Client: My target is the antirestriction protein ArdA from an unclassified Butyrivibrio, possibly just one domain: MRKHKIKAIINPLEGIILDDKKILLGMSKSEVISLLGNADIWENCYYYFDSDLAIDFDESDKVQFIDFLGGKNGCIEPYIYGMAAFDSNADDLVEVLKSHNNDRIDYDESGYAYNINEISIGISRESTPEGVQRDIEEMKADGEYDQDYVDSELELARHWATIGMGSPNYYG

My starting nanobody, numbered sequentially along the chain, is: QVQLVESGGGLVRTGGSLRLSCAASGSGVRLSFVKWYRQAPGLQREWIATITAGGRTRYASSVEGRFTGSRENEETVYLYLNNLEPEDTAVYYCEVLLRRRSRRYWGQGTQVTVSS

Consultant: All structures and binding effects here are a model's best guesses, not measurements.

Client: Would F33L+T50V be a step backward for this binder?

Consultant: Yes, predicted binding worsens sharply. Phe33 in CDR1 lies against target Ser124, Arg125, Glu126 and Ala161, while Thr50 in CDR2 only grazes Glu126. The variant has no reliable placement; losing the ring is a plausible but unisolated cause.

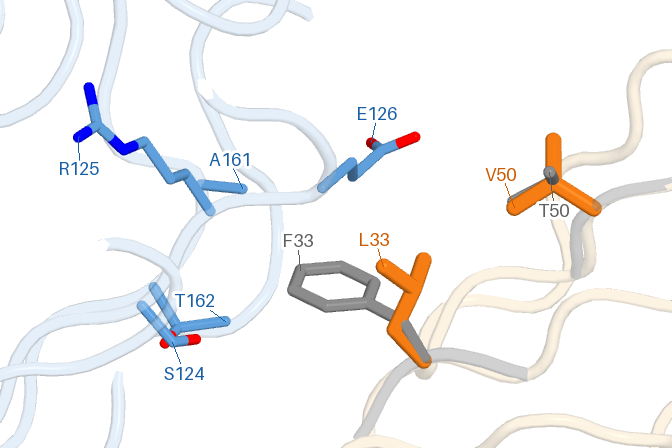
F33L+T50V overlaid on the earlier pose near target Ser124 and Glu126, with old side chains gray, new ones orange and target residues blue. In every panel, a dashed line is a polar contact in that particular model; only those that persist from model to model count as bonds in the text.

Client: Should R56K+L97V be considered a gain-of-binding variant?

Consultant: No, it is predicted to lose a lot of binding. Lysine keeps the charge of CDR2's Arg56 but not its salt bridge to target Glu126. In CDR3, the shorter valine gives up Leu97's contact with target Ala113. Either loss could matter.

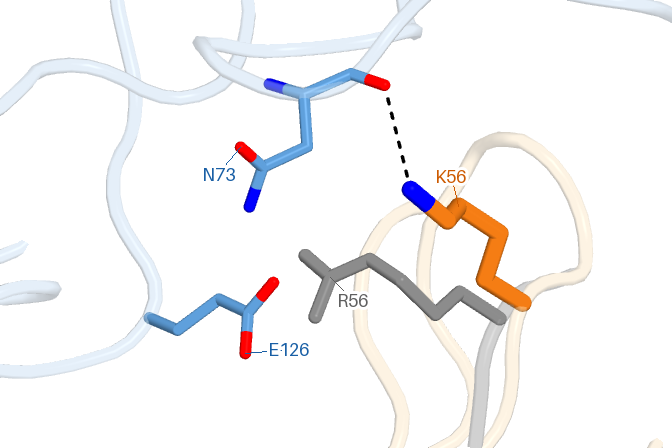
R56K with target Asn73 and Glu126.

Client: Does R58F reduce binding to the target?

Consultant: Yes, greatly, in the prediction. Arg58 in CDR2 pairs with target Glu126 and Glu153 and rests on Leu156. Phenylalanine cannot form those salt bridges, which probably explains why no convincing pose emerges.

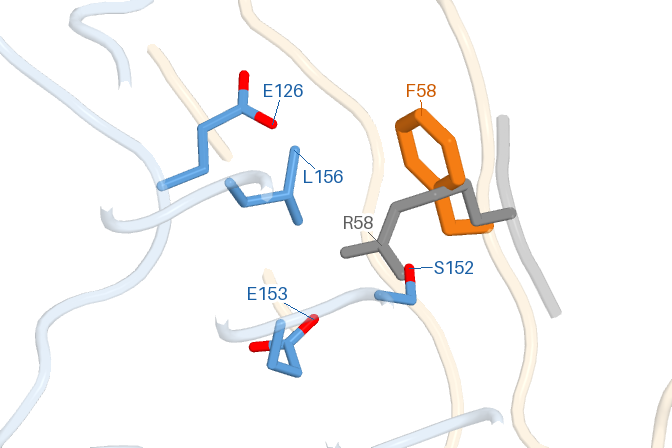
R58F with target Glu126, Glu153 and Leu156.

Client: Is the binder worse after F33N+S102R than the running best?

Consultant: Yes, it is expected to bind far worse, and its pose shifts. Asn33 trades the ring's broad packing for a hydrogen bond to target Glu126's backbone. In CDR3, Arg102 reaches target Asp67 and the Gly122 to Ser124 strand, but the binder's Arg58 loses Glu126.

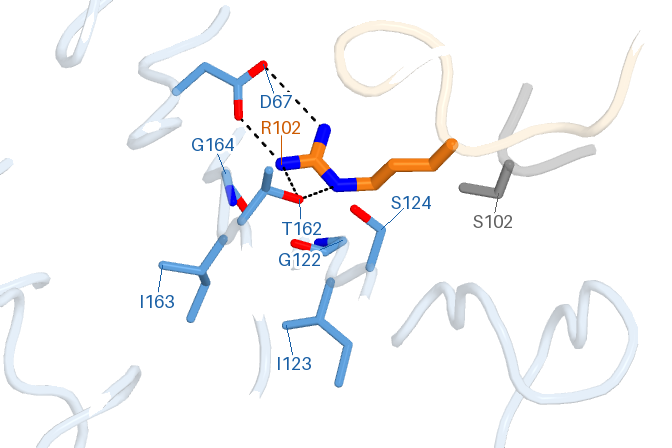
S102R with target Asp67, Gly122, Ile123 and Ser124.

Client: Would F33L+R104K set the binder back?

Consultant: Yes, modelled binding worsens, in a different pose. Leu33 lands on target Tyr107, away from Phe33's patch. CDR3's Arg104 touches target Glu109 and Tyr112, whereas Lys104 meets Tyr170. With everything moved, neither edit can be blamed alone.

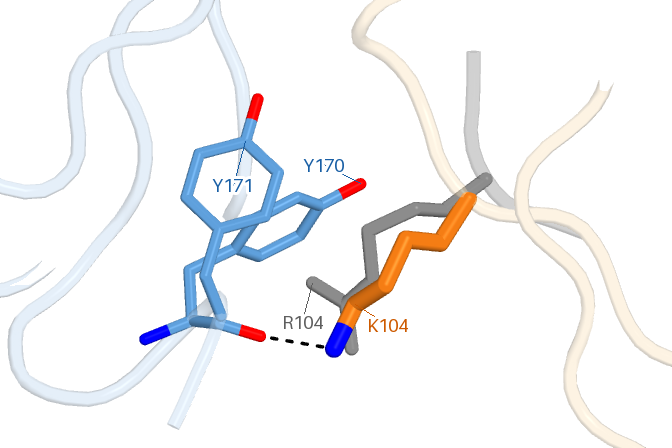
R104K near target Tyr170 and Tyr171, with the old binder overlaid on the new pose.

Client: Does R56Y count as a gain in binding?

Consultant: No, the predicted loss is large, with no trustworthy pose. Neutral tyrosine cannot replace Arg56's salt bridge to target Glu126. Since this edit stands alone, it suggests the arginine itself matters.

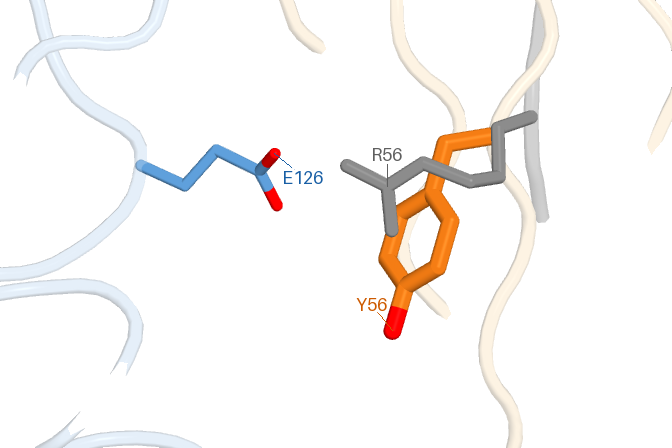
R56Y overlaid on the earlier pose beside target Glu126.

Client: Does A53Y weaken binding?

Consultant: Yes, the model says it does. Ala53 in CDR2 sits against target Leu69. Tyrosine keeps that contact and adds target Ser51 and a hydrogen bond to Tyr47, but binder Gln44 and Ser102 lose packing elsewhere. The bulk may unsettle the wider fit.

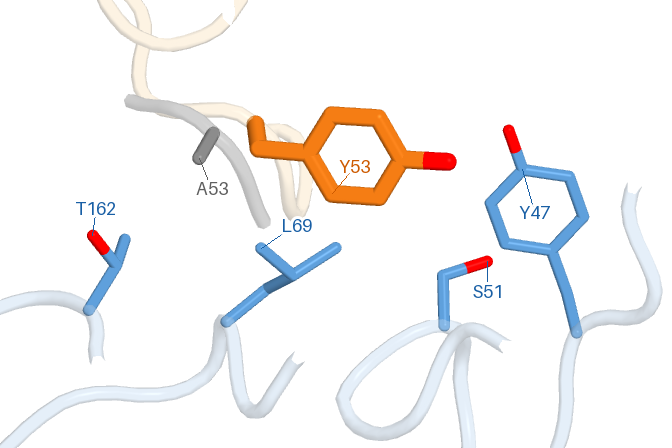
A53Y with target Tyr47, Ser51 and Leu69.

Client: Does R56W+S102E leave a worse binder than the running best?

Consultant: Yes, far worse by prediction. Trp56 loses the bridge to target Glu126 and only brushes Asn73. Glu102 stays on target Tyr107 but drops serine's hydrogen bond to Asn115, and its negative charge may suit this acidic target poorly.

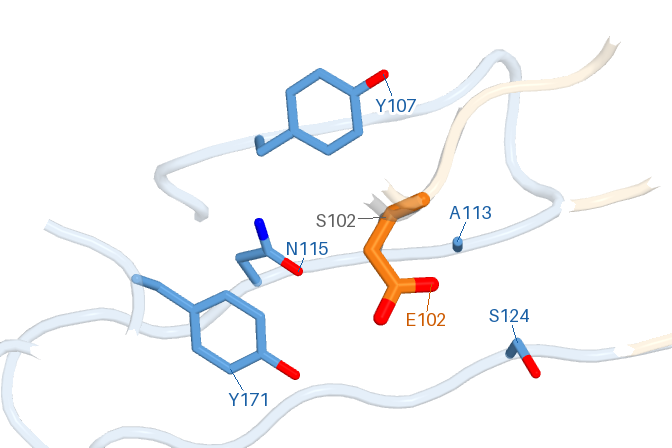
S102E with target Tyr107, Ala113 and Asn115.

Client: Would S102L be a step backward?

Consultant: No, a predicted step forward, and it becomes the running best. Position 102 leaves target Tyr107 and Asn115 to nestle against Ala113, Gly122 and Ile123. Covering that nonpolar patch apparently outweighs the lost hydrogen bond. Binder Arg99 also gains packing on target Asp67, though Leu97 cedes Ala113.

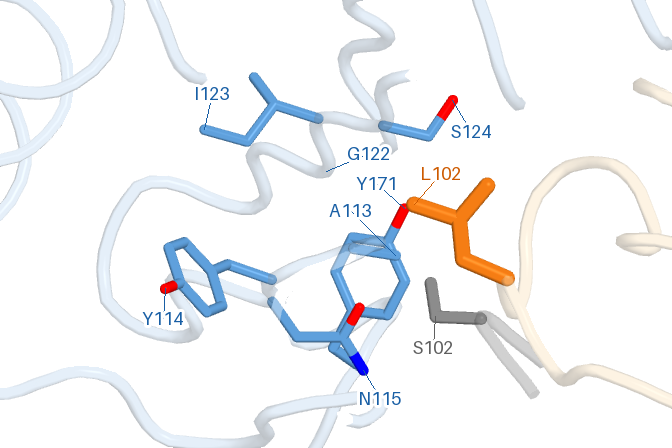
S102L with target Ala113, Gly122 and Ile123.

Client: With Leu102 carried forward, is F33A+R103Y a gain-of-binding variant?

Consultant: No, computed binding drops steeply. Alanine reduces Phe33's broad contact to a faint touch on target Glu126, and CDR3's position 103 moves from target Tyr107 to Glu109. Binder Arg99 also loses its bridge to target Asp56, so the disturbance spreads.

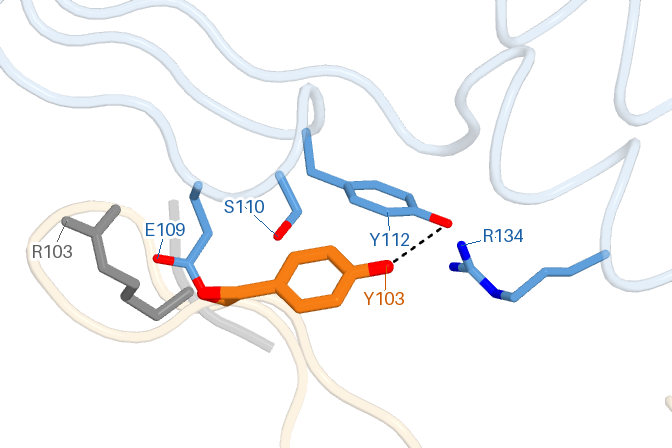
R103Y near target Glu109 and Tyr112, with the old binder overlaid on the new pose.

Client: Does A53I reduce binding?

Consultant: Yes, heavily, according to the model. Isoleucine still touches target Leu69, but binder Arg56 loses its salt bridge, which in the running best goes to target Asp52. Binder Arg99 and Arg100 lose packing too. With the tyrosine result, this suggests position 53 needs to stay small.

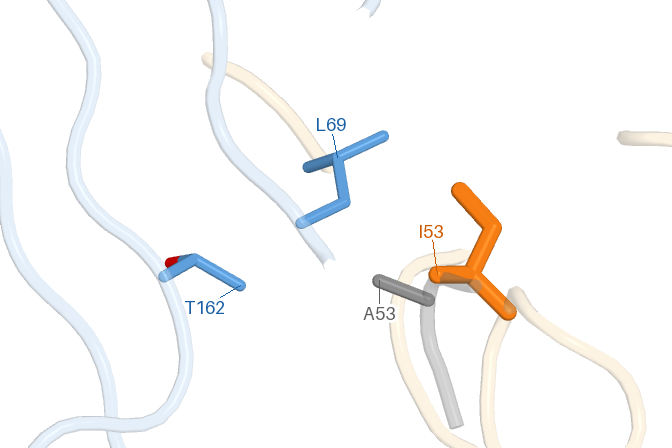
A53I with target Leu69 and Thr162.

Client: Is the binder worse after T50S+T52V than the running best?

Consultant: Yes, it is predicted to bind worse. Both CDR2 threonines skim target Glu126; Ser50 lets go, while Val52 presses against it. Binder Arg56 switches from target Asp52 to Glu126. These contacts don't clearly explain the decline.

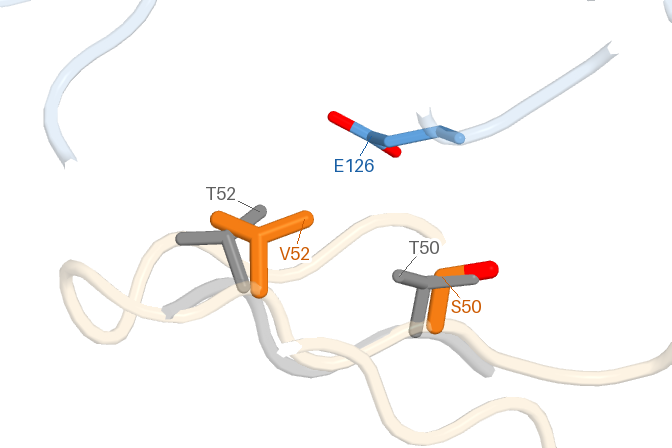
T50S+T52V with target Glu126.

Client: Would R99L+R100V be a backward step?

Consultant: Yes, a large one in the prediction. In CDR3, Arg99 bridges to target Asp56 and Asp67, and Arg100 to Asp56. The nonpolar replacements cannot pair with these acids, and the pose changes, putting Leu99 on target Glu109, Ala113 and Ser124.

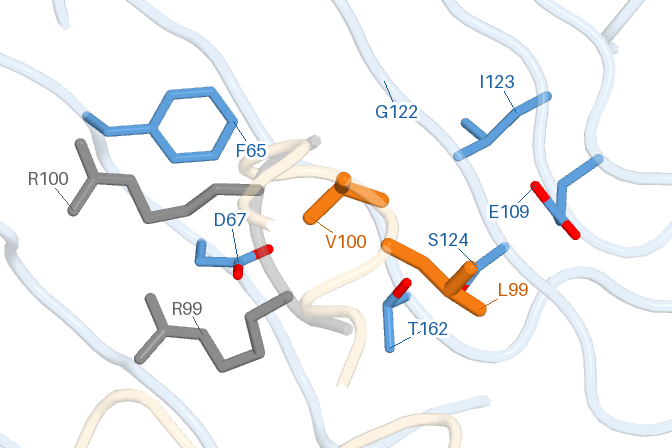
R99L+R100V with target Phe65, Asp67, Glu109 and Ser124.

Client: Should R30V+R100T be considered a gain in binding?

Consultant: No, it is expected to lose much of its binding. CDR1's Arg30 rests on target Trp42 and, like Arg100, pairs with Asp56. Val30 merely grazes target Tyr47, and Thr100 keeps only Phe65. Removing both charges from that acid is a likely cause.

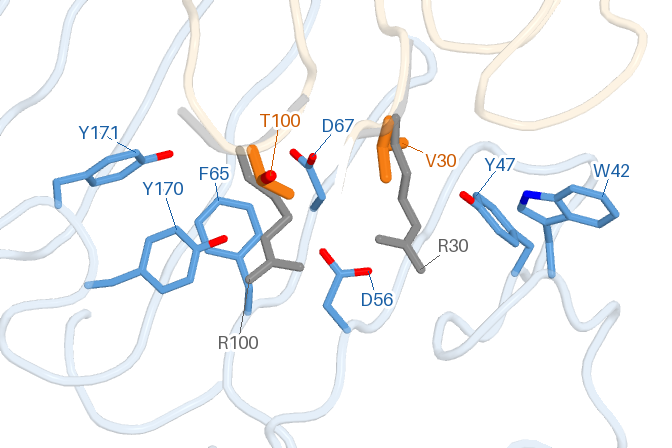
R30V+R100T with target Trp42, Tyr47, Asp56 and Phe65.

Client: Does R56I+R99S lower binding?

Consultant: Yes, predicted binding falls a long way. Ile56 forfeits the bridge to target Asp52 and finds no stable partner. Ser99 hydrogen-bonds to target Asp67, probably a poor substitute for arginine's salt bridges to Asp56 and Asp67.

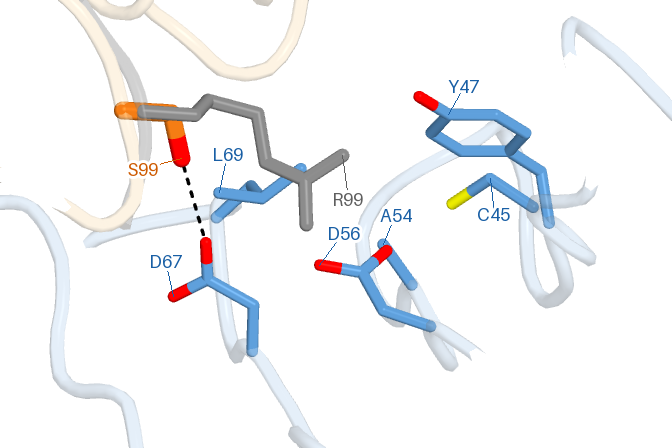
R99S with target Tyr47, Asp56 and Asp67.

Client: Does S32M+F33T make a worse binder than the running best?

Consultant: Yes, a far worse one as modelled, with no dependable pose. CDR1's Ser32 only skims target Thr162, while Phe33 covers Ser124 to Glu126, Ala161 and Thr162. Threonine is probably too small for that job, though methionine could share the blame.

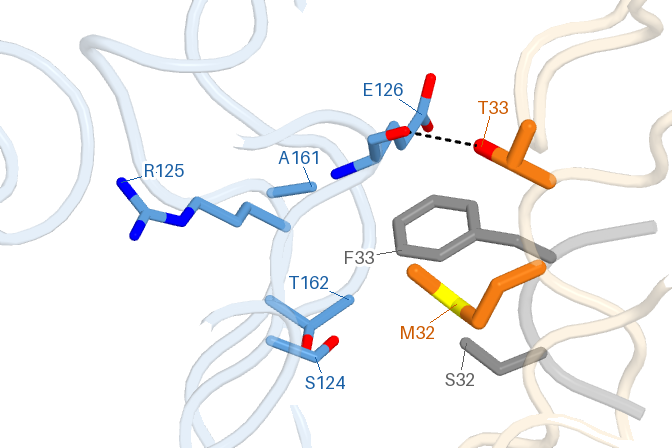
S32M+F33T with target Ser124, Arg125, Glu126 and Thr162.

Client: Would G54S+R100K be a step backward?

Consultant: No, it is a predicted step forward and the new running best. In CDR2, Ser54 turns glycine's glancing contacts into packing on target Ser51, Asp52 and Leu69, plus a hydrogen bond to Asp52. Lys100 drops a hydrogen bond to target Tyr170 but keeps the Asp56 bridge and the packing on Phe65 and Tyr170. Either edit could be responsible.

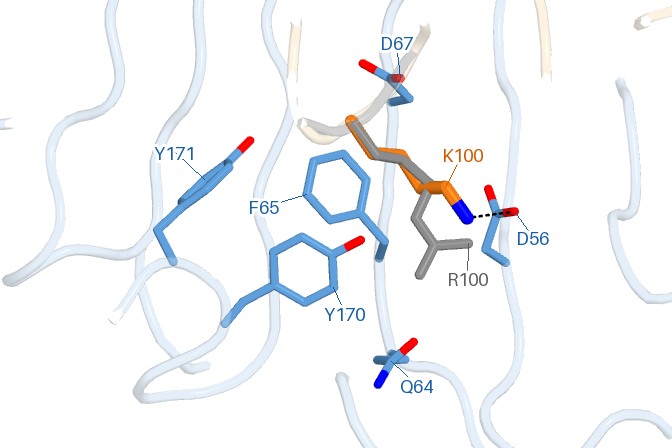
R100K with target Asp56, Phe65, Tyr170 and Tyr171.

Client: On that design, should S54A be considered a gain-of-binding variant?

Consultant: No, the predicted effect is about neutral, so Ser54 stays. Alanine loses the hydrogen bond to target Asp52 and touches that loop only lightly, suggesting the serine's hydroxyl is dispensable.

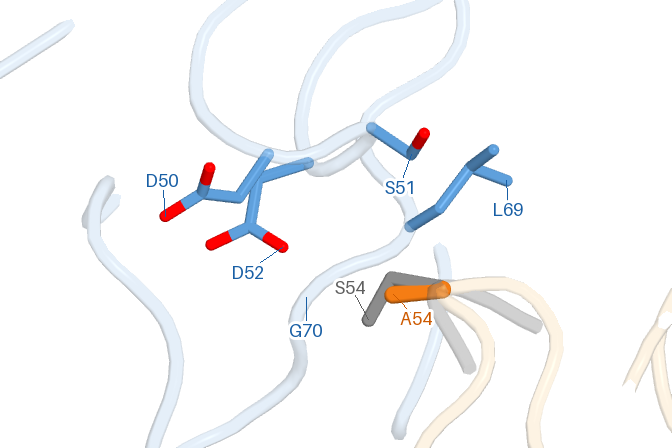
S54A with target Ser51, Asp52 and Leu69.

Client: Which design is best overall?

Consultant: The one carrying G54S+R100K+S102L, predicted to bind far better than the start, with a confidently modelled interface: QVQLVESGGGLVRTGGSLRLSCAASGSGVRLSFVKWYRQAPGLQREWIATITASGRTRYASSVEGRFTGSRENEETVYLYLNNLEPEDTAVYYCEVLLRKRLRRYWGQGTQVTVSS

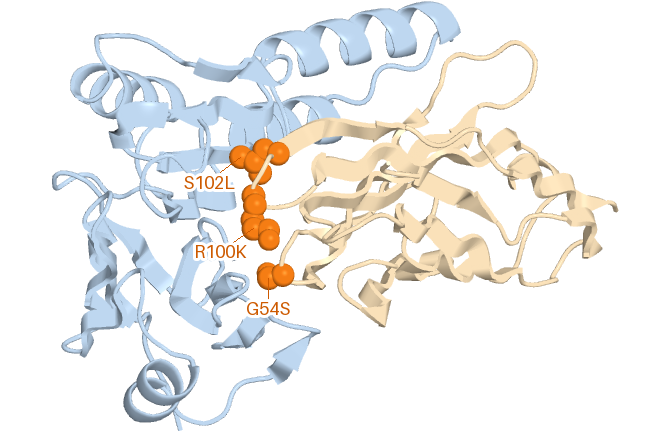
The final complex, with the target pale blue, the binder pale orange and side chains differing from the start as orange spheres.

Client: What does this target want from a binder?

Consultant: The predictions favor positive charges facing its acids: binder Arg56 at target Asp52, Arg58 at Glu126 and Glu153, Arg99 at Asp56 and Asp67, and lysine or arginine at binder position 100 beside Asp56. They also favor binder Leu102 on the nonpolar patch around target Ile123, and Phe33 over target Ser124 to Glu126. Binder position 53 does best as alanine, while 54 accepts serine or alanine.

They argue against bulk at 53, aromatics at 56 or 58, shrinking Phe33 and neutralizing positions 99 and 100, although the last two cautions rest on paired edits. Extra local contacts are no assurance of a predicted gain when the rest of the interface loosens.